User: The target is peptidyl-prolyl cis-trans isomerase.

Target sequence: MSVGIIAADSKITMHFALKIDDEQIVDSTFERSPVNFVLGDGNLLPGFEEYLLGLATGDHKTFSVPPEKAFGQPNPQNMQEMKRNSFPVDMPVAPGLMVSFADAQGAELPGVISKVEGDWVTVDFNHPLAGKTLQFEVQILEVQNAD

Starting binder: MSNFLAEILAGAILYKEMEKPIQEVLKKNNLKPKKPKPMSLKEFIKMFNKFIKKLAKEYGGIKFQ

Modelled complex:
Amino acid sequence: MSVGIIAADSKITMHFALKIDDEQIVDSTFERSPVNFVLGDGNLLPGFEEYLLGLATGDHKTFSVPPEKAFGQPNPQNMQEMKRNSFPVDMPVAPGLMVSFADAQGAELPGVISKVEGDWVTVDFNHPLAGKTLQFEVQILEVQNAD
Amino acid sequence: MSNFLAEILAGAILYKEMEKPIQEVLKKNNLKPKKPKPMSLKEFIKMFNKFIKKLAKEYGGIKFQ
């Protein structure tokens, strides 16, 4: 029997996809080459590695990863009120617009326009995956165990 | 090497650790909007993670685990 079971230190070859609740794809290998790694080598977050334990060659699973194991919940303190006139006049400021913002050193933090009311624009600077349940799809192609 | 998944998920750890430094940047209210380009969710995440990594270097003592 050559079917391996994933355990600590297993060498794994797999396809994966990471999707948001409504199946927006964040990343996927299914249209390209699979990945190779060893459990515990730092290529995958430990909370995600838990889902792989006990899987075998040929398994194709999708896991629902809650925000607390991923990017956490959004924080209201990351919402900023900004004056509309601080935005370029030709910018189409509307809810859902993704805008980059420069700090004093020119580094860019992206935010999403949440609301536009009168002279005020609310910008959401939470991580775009905060508050999201992530779908972690895996297809195990090969498992190699030292023992 | 397809390390994007590892980069996204390592960014999750750093993001949680950088919550207060990020809020300090926001409280300064120094951020200036730049003209938008169309930006995919993947590009948005990469830009966010790049900013957090830069901020973590400035604050020192933040672990990259």
């Amino acid at each position: 029997m050559s079917v391996g079971i994933i355990a600590a230190d297993s060498k794994i070859t797999m396809h994966f996809a990471l999707k948001i609740d409504d199946e927006q794809i964040v990343d996927s290998t299914f249209e390209r080459s699979p990945v190779n790694f060893v459990l515990g080598d730092g290529n995958l977050l430990p909370g995600f590695e838990e889902y792989l334990l006990g899987l075998a060659t040929g398994d194709h699973k999708t896991f629902s990863v809650p925000p607390e194991k991923a990017f956490g919940q959004p924080n209201p303190q990351n919402m900023q009120e900004m004056k509309r006139n601080s935005f370029p006049v030709d910018m189409p400021v509307a809810p859902g617009l993704m805008v980059s913002f420069a700090d004093a050193q020119g580094a860019e933090l992206p935010g999403v326009i949440s609301k536009v009311e009168g002279d005020w624009v609310t910008v959401d600077f939470n991580h775009p995956l905060a508050g999201k349940t992530l779908q972690f799809e895996v297809q195990i192609l090969e498992v190699q165990n030292a023992d | 090497m397809s390390n994007f998944l590892a980069e996204i998920l390592a960014g999750a750890i750093l993001y949680k650790e950088m919550e207060k430094p990020i809020q300090e940047v926001l409280k300064k209210n120094n951020l200036k909007p730049k003209k938008p380009k169309p930006m995919s969710l993947k590009e948005f995440i990469k830009m966010f993670n790049k900013f957090i990594k830069k901020l973590a270097k400035e604050y020192g003592g933040i672990k990259f685990q």

Expert: Every structure and binding outcome here comes from computation rather than experiment.

User: With F4W + F51L, would the binder hold the target more firmly?

Expert: No, less firmly, the predictions say. In the binder's first helix, Trp4 trades the target's Val26 for Phe16 and Val35. In the second, Leu51 keeps the target's Leu109 but loses Ala107 and Glu108, which the broader phenylalanine reaches. Either mutation could be responsible, and the starting design remains the incumbent.

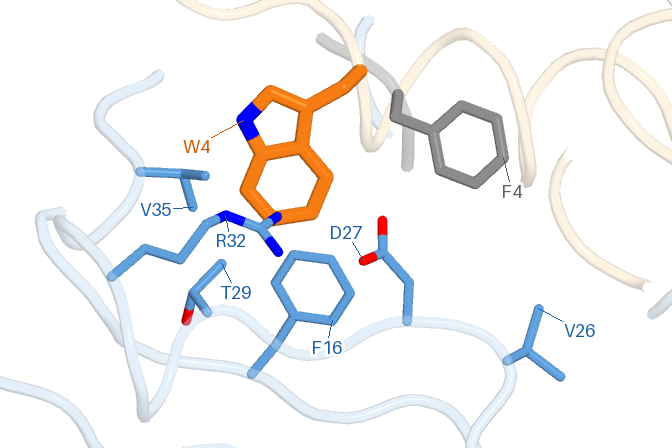
F4W near the target's Phe16, Val26, Asp27 and Val35, with the old side chain gray, the new one orange and target residues blue. Only one of the repeated predictions is pictured each time, with dashes for its possible hydrogen bonds; the text counts only contacts that most of the models share.

User: Is L5D + A6Y a gain, a loss or neutral for binding?

Expert: Neutral, as modelled, so the incumbent stays. In the first helix, charged Asp5 gives up leucine's hydrophobic contacts with the target's Phe16 and Leu18. Tyr6, far larger than alanine, reaches the target's Phe16, Asp27 and Arg32, perhaps compensating.

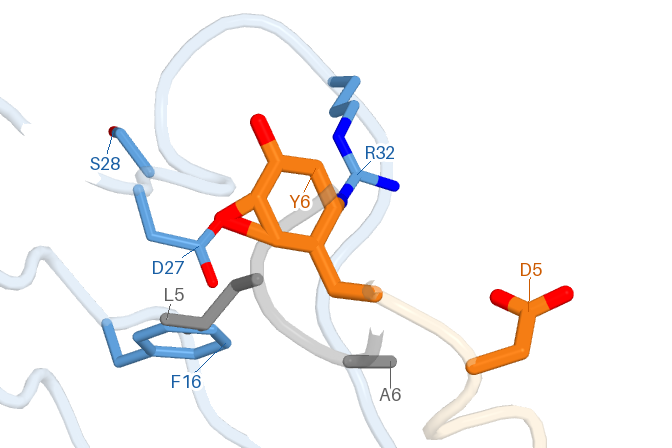
L5D + A6Y near the target's Phe16, Asp27 and Arg32, with the old binder laid onto the new pose.

User: Would ordering L31P give me a better binder?

Expert: No, a worse one is predicted. In the loop after the binder's first helix, Leu31 rests against the target's Phe101, Asp103 and Phe125. Proline keeps both aromatics but loses Asp103, so it may be too short or rigid here.

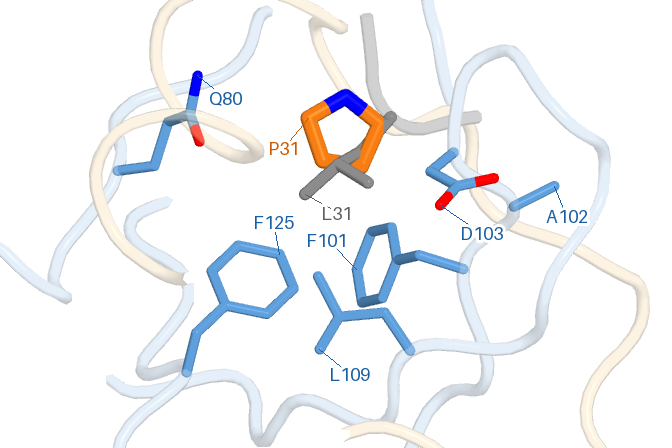
L31P beside the target's Phe101, Asp103 and Phe125.

User: If I22F + M39F were the only difference from the incumbent, would binding stay the same?

Expert: No, it is predicted to increase, making this mutant the incumbent. Both original residues only graze the target. Phe22, in the first helix, now lies against the target's Asn78, Leu109 and Phe125, while Phe39, in the loop before the second helix, covers its Met98 and Val112. Both rings plausibly bury exposed hydrophobic surface, though their contributions cannot be separated.

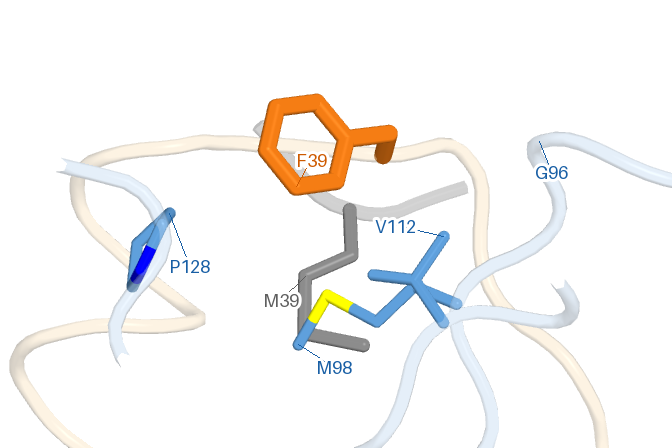
M39F near the target's Met98, Val112 and Pro128, with the old binder laid onto the new pose.

User: Should S2Y + L26Q bind worse than the incumbent?

Expert: No, about the same is expected, and neither mutation is kept. Near the binder's N-terminus, Tyr2 just brushes the target's Arg32, as serine does. In the first helix, Gln26 retains leucine's contacts with the target's Asn78, Gln80 and Phe125 and adds hydrogen bonds to the first two. This partly polar patch seems to accept either chemistry.

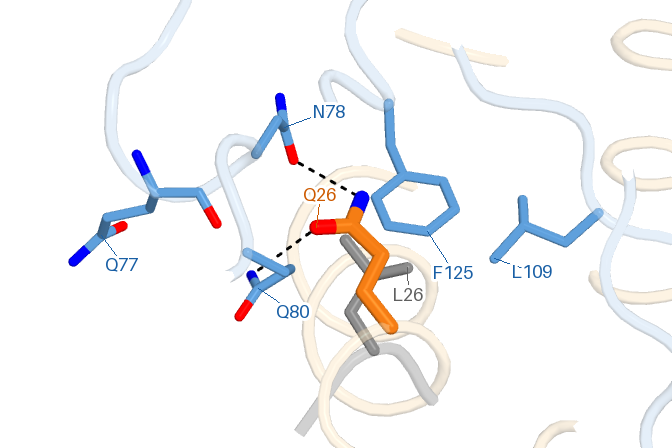
L26Q beside the target's Asn78, Gln80 and Phe125.

User: Would P33N tighten the binder's hold?

Expert: No, the modelled hold is weaker. Pro33, in the binder's strand, nestles among the target's Phe87, Met91 and Phe101. Asparagine hydrogen-bonds to the target's Ser100 backbone but loses Met91, and the binder's Lys37 loses its backbone pairing with the target's Met98. A polar amide probably suits this greasy pocket poorly.

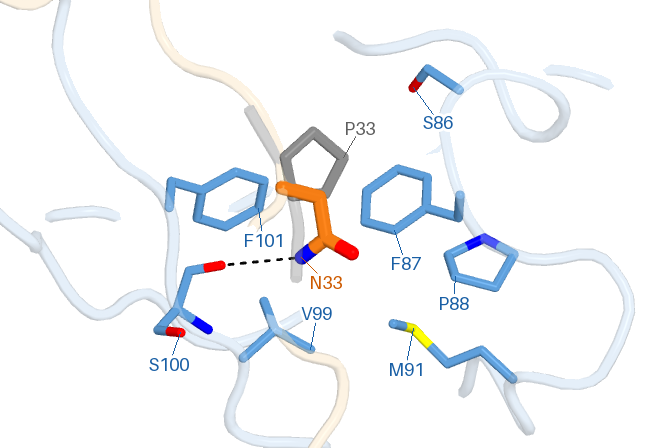
P33N among the target's Phe87, Met91, Ser100 and Phe101.

User: How would you label L5R + E19F: gain, loss or neutral?

Expert: A predicted loss. Both sit in the first helix. Arg5 has no lasting contact, whereas leucine touches the target's Phe16 and Leu18 and makes a backbone hydrogen bond to Asp27. Phe19 leans on the target's Asn75 but cannot replace glutamate's hydrogen bond to it. Either change could carry the cost.

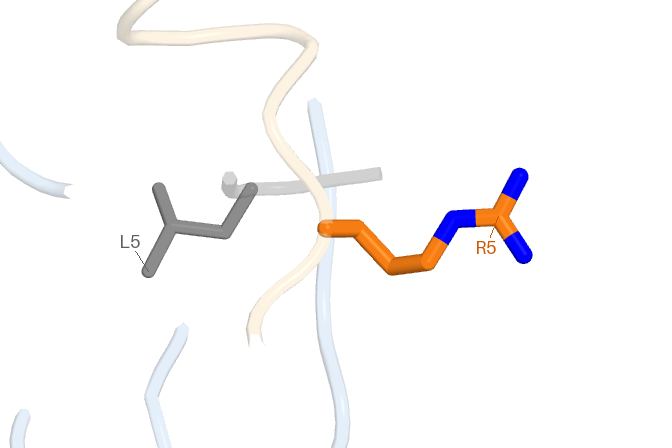
L5R, with the old binder laid onto the new pose and no target residue close enough to draw.

User: Would L9E be a better binder to order?

Expert: Yes, better by prediction, and it becomes the incumbent. Leu9, in the first helix, touches the target's Leu44, Leu45, Phe48 and Phe71. Glutamate keeps all but Phe48 and hydrogen-bonds to the Leu45 backbone. Its carbon stem apparently preserves enough packing while its tip finds a polar partner.

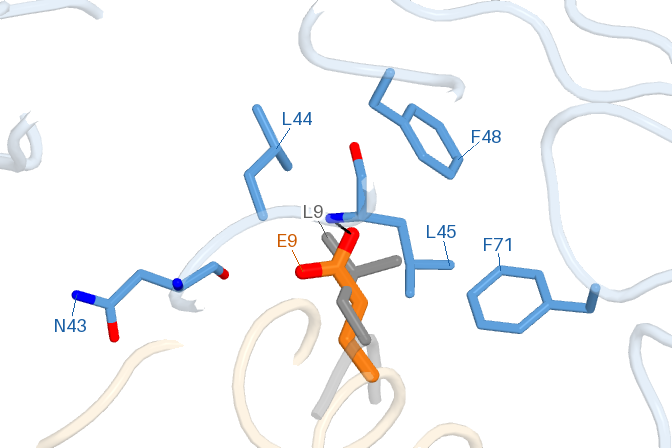
L9E beside the target's Leu44, Leu45, Phe48 and Phe71.

User: Would binding be unchanged with F4K + P33H?

Expert: No, computed binding falls sharply. In the first helix, Lys4 loses phenylalanine's contact with the target's Val26 and its backbone hydrogen bond to Asp27, and brings positive charge near Arg32. In the strand, His33 keeps proline's neighbours, adding the target's Pro88 and a hydrogen bond to its Ser86 backbone. Charge repulsion and a polar ring in a hydrophobic pocket may both contribute.

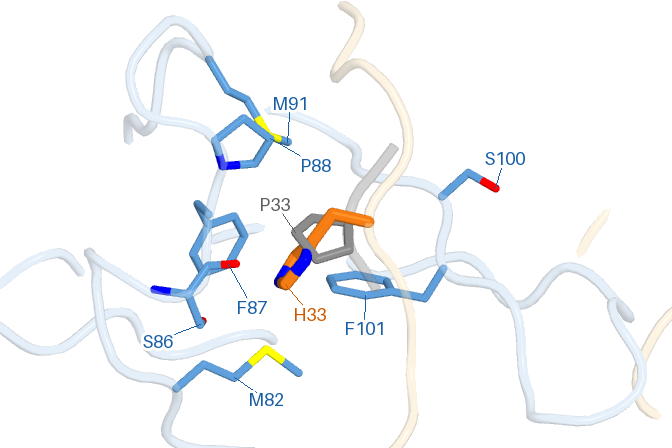
P33H among the target's Ser86, Phe87, Pro88, Met91 and Phe101.

User: Should K37Y + I45H bind worse than the incumbent?

Expert: Yes, far worse, according to the predictions. Tyr37 preserves the strand's backbone pairing with the target's Met98 but loses lysine's packing against it. In the second helix, His45 hydrogen-bonds to the target's His127 and reaches Phe71, yet gives up isoleucine's contact with Pro128. The new bond may not repay the lost nonpolar packing.

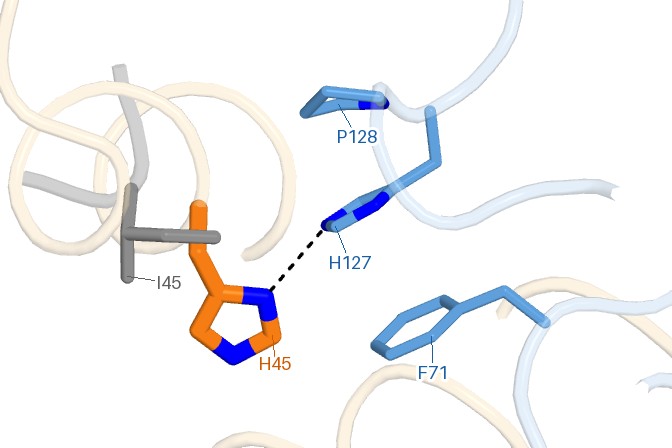
I45H near the target's Phe71, His127 and Pro128.

User: Would F39H + E58D hold the target more firmly?

Expert: No, less firmly, as modelled. The binder's loop residue Phe39 covers the target's Met98, Val112 and Pro128, while the more polar histidine makes no stable contact. Position 58, in the second helix, stays clear of the target either way, so F39H is the likelier cause.

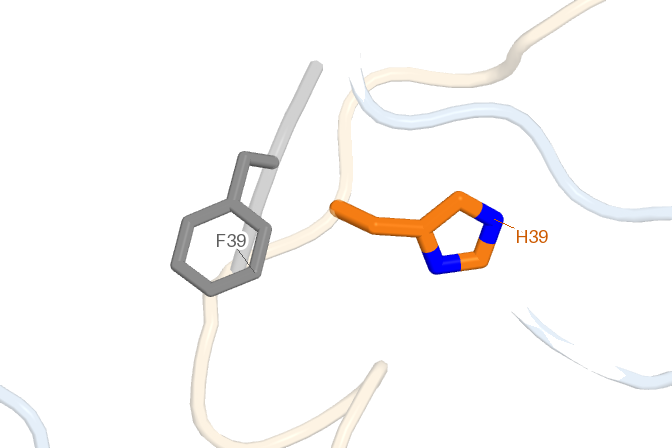
F39H, with the old binder laid onto the new pose and no target residue near enough to show.

User: Is P36Y + F44W a gain, a loss or neutral?

Expert: A computed loss. In the strand, Tyr36 keeps the target's Pro92 and Leu97 but loses Met91. In the second helix, Trp44 keeps the target's Met98, Pro110, Val112 and Pro128 but loses Gly111. Neither larger ring finds a new partner, suggesting that at least one fits poorly.

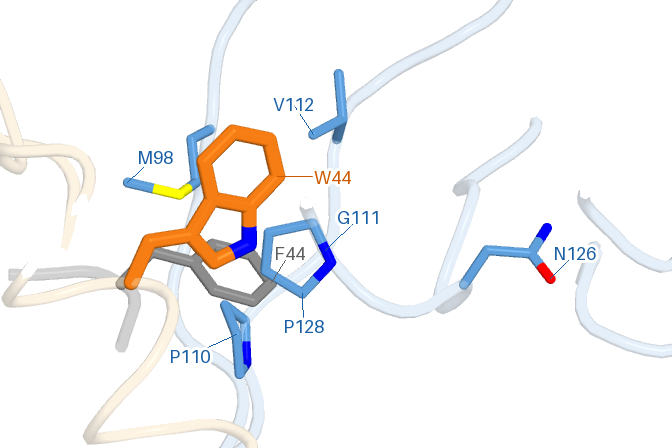
F44W against the target's Met98, Pro110, Gly111, Val112 and Pro128.

User: Would ordering N3S + P36A get me a better binder?

Expert: Yes, a better one is predicted, and it is the new incumbent. In the N-terminal loop, Ser3 keeps the target's Phe16 and releases Val35, while the binder's Met1 settles against the target's Val35, Phe37 and Asn43. In the strand, Ala36 keeps the target's Met91 and Pro92 but loses Leu97. Smaller side chains may let the binder seat better, though neither mutation is tested alone.

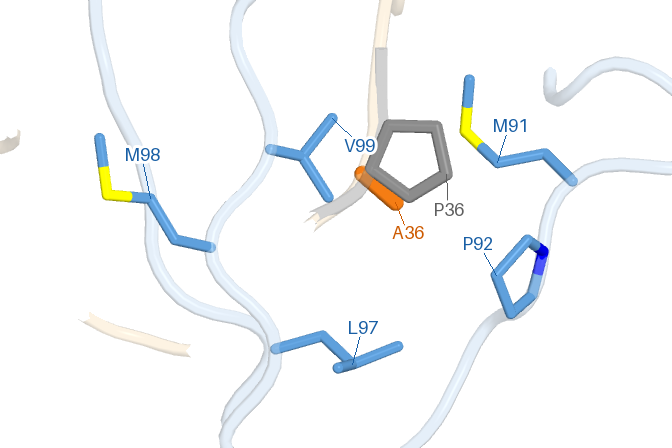
P36A near the target's Met91, Pro92 and Leu97.

User: If only S2Q + L31W differed from the incumbent, would binding stay the same?

Expert: Yes, roughly the same in the predictions, so the incumbent stands. N-terminal Gln2 still only skims the target's Arg32. In the loop, Trp31 keeps the target's Phe101, Asp103 and Leu109, exchanging Phe125 for Met82 and Ala102. There appears to be room for the larger ring but no reward.

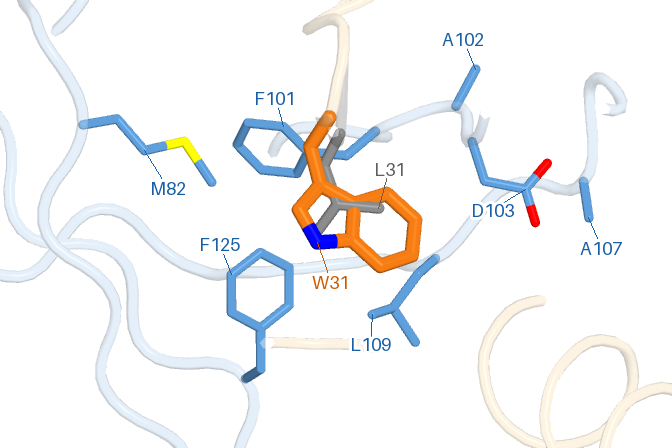
L31W among the target's Met82, Phe101, Ala102, Asp103, Leu109 and Phe125.

User: Should F22H + F48Y bind worse than the incumbent?

Expert: Yes, predicted binding is much worse. In the first helix, His22 keeps the target's Phe125 but loses Asn78 and Leu109. In the second, Tyr48 keeps the target's Pro110 and adds His127. Both rings become more polar, and lost hydrophobic cover at position 22 is a plausible, unproven cause.

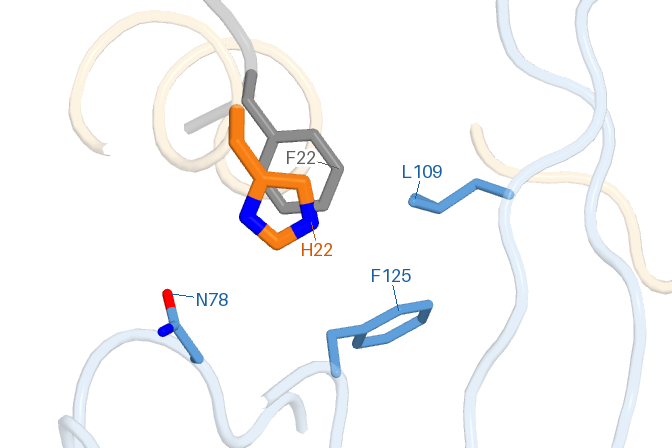
F22H near the target's Asn78, Leu109 and Phe125.

User: Would E43D give a firmer hold?

Expert: No, the modelled hold is about as firm, so it is not kept. In the second helix, Glu43 scarcely reaches the target's Met98, while aspartate rests against it. The charge is unchanged, and this contact seems to matter little.

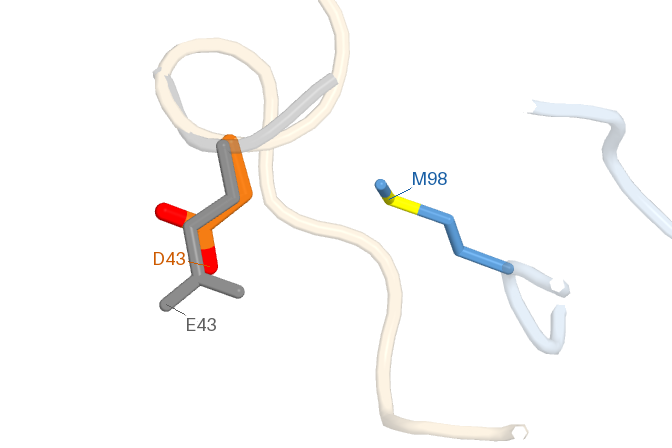
E43D beside the target's Met98.

User: Which design is best overall?

Expert: The one carrying N3S + L9E + I22F + P36A + M39F. It is predicted to bind far better than the start, with a confidently modelled interface.

Final binder: MSSFLAEIEAGAILYKEMEKPFQEVLKKNNLKPKKAKPFSLKEFIKMFNKFIKKLAKEYGGIKFQ

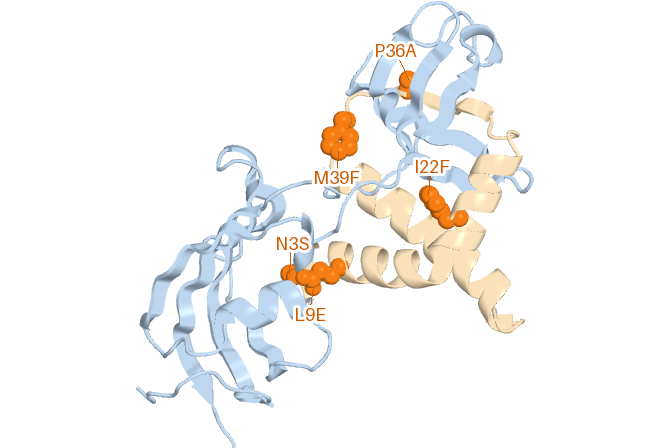
The whole final complex, target pale blue and binder pale orange, with side chains that differ from the start as orange spheres.

User: What does this target want from a binder?

Expert: The predictions favor two helices and a strand that pairs with the target's backbone at Met98, Ser100 and Ala102. On the binder, they favor Phe22 against the target's Leu109 and Phe125, Phe39 against its Val112 and Pro128, and Pro33 in its pocket of Phe87, Met91 and Phe101. The binder's Phe4, Leu5, Leu31, Phe44, Ile45, Phe48 and Phe51 supply further hydrophobic packing.

Polar side chains are favored where they find partners while preserving packing, as the binder's Glu9 does at the target's Leu45 backbone. Small residues appear to suit binder positions 3 and 36, while 2, 26 and 43 tolerate the changes tried.

The predictions disfavor proline at binder position 31 and asparagine at 33. Less certainly, since the evidence comes from paired mutations, they argue against histidine at 22, 33, 39 or 45, positive charge at 4 or 5, and extra bulk at 4, 36 or 44.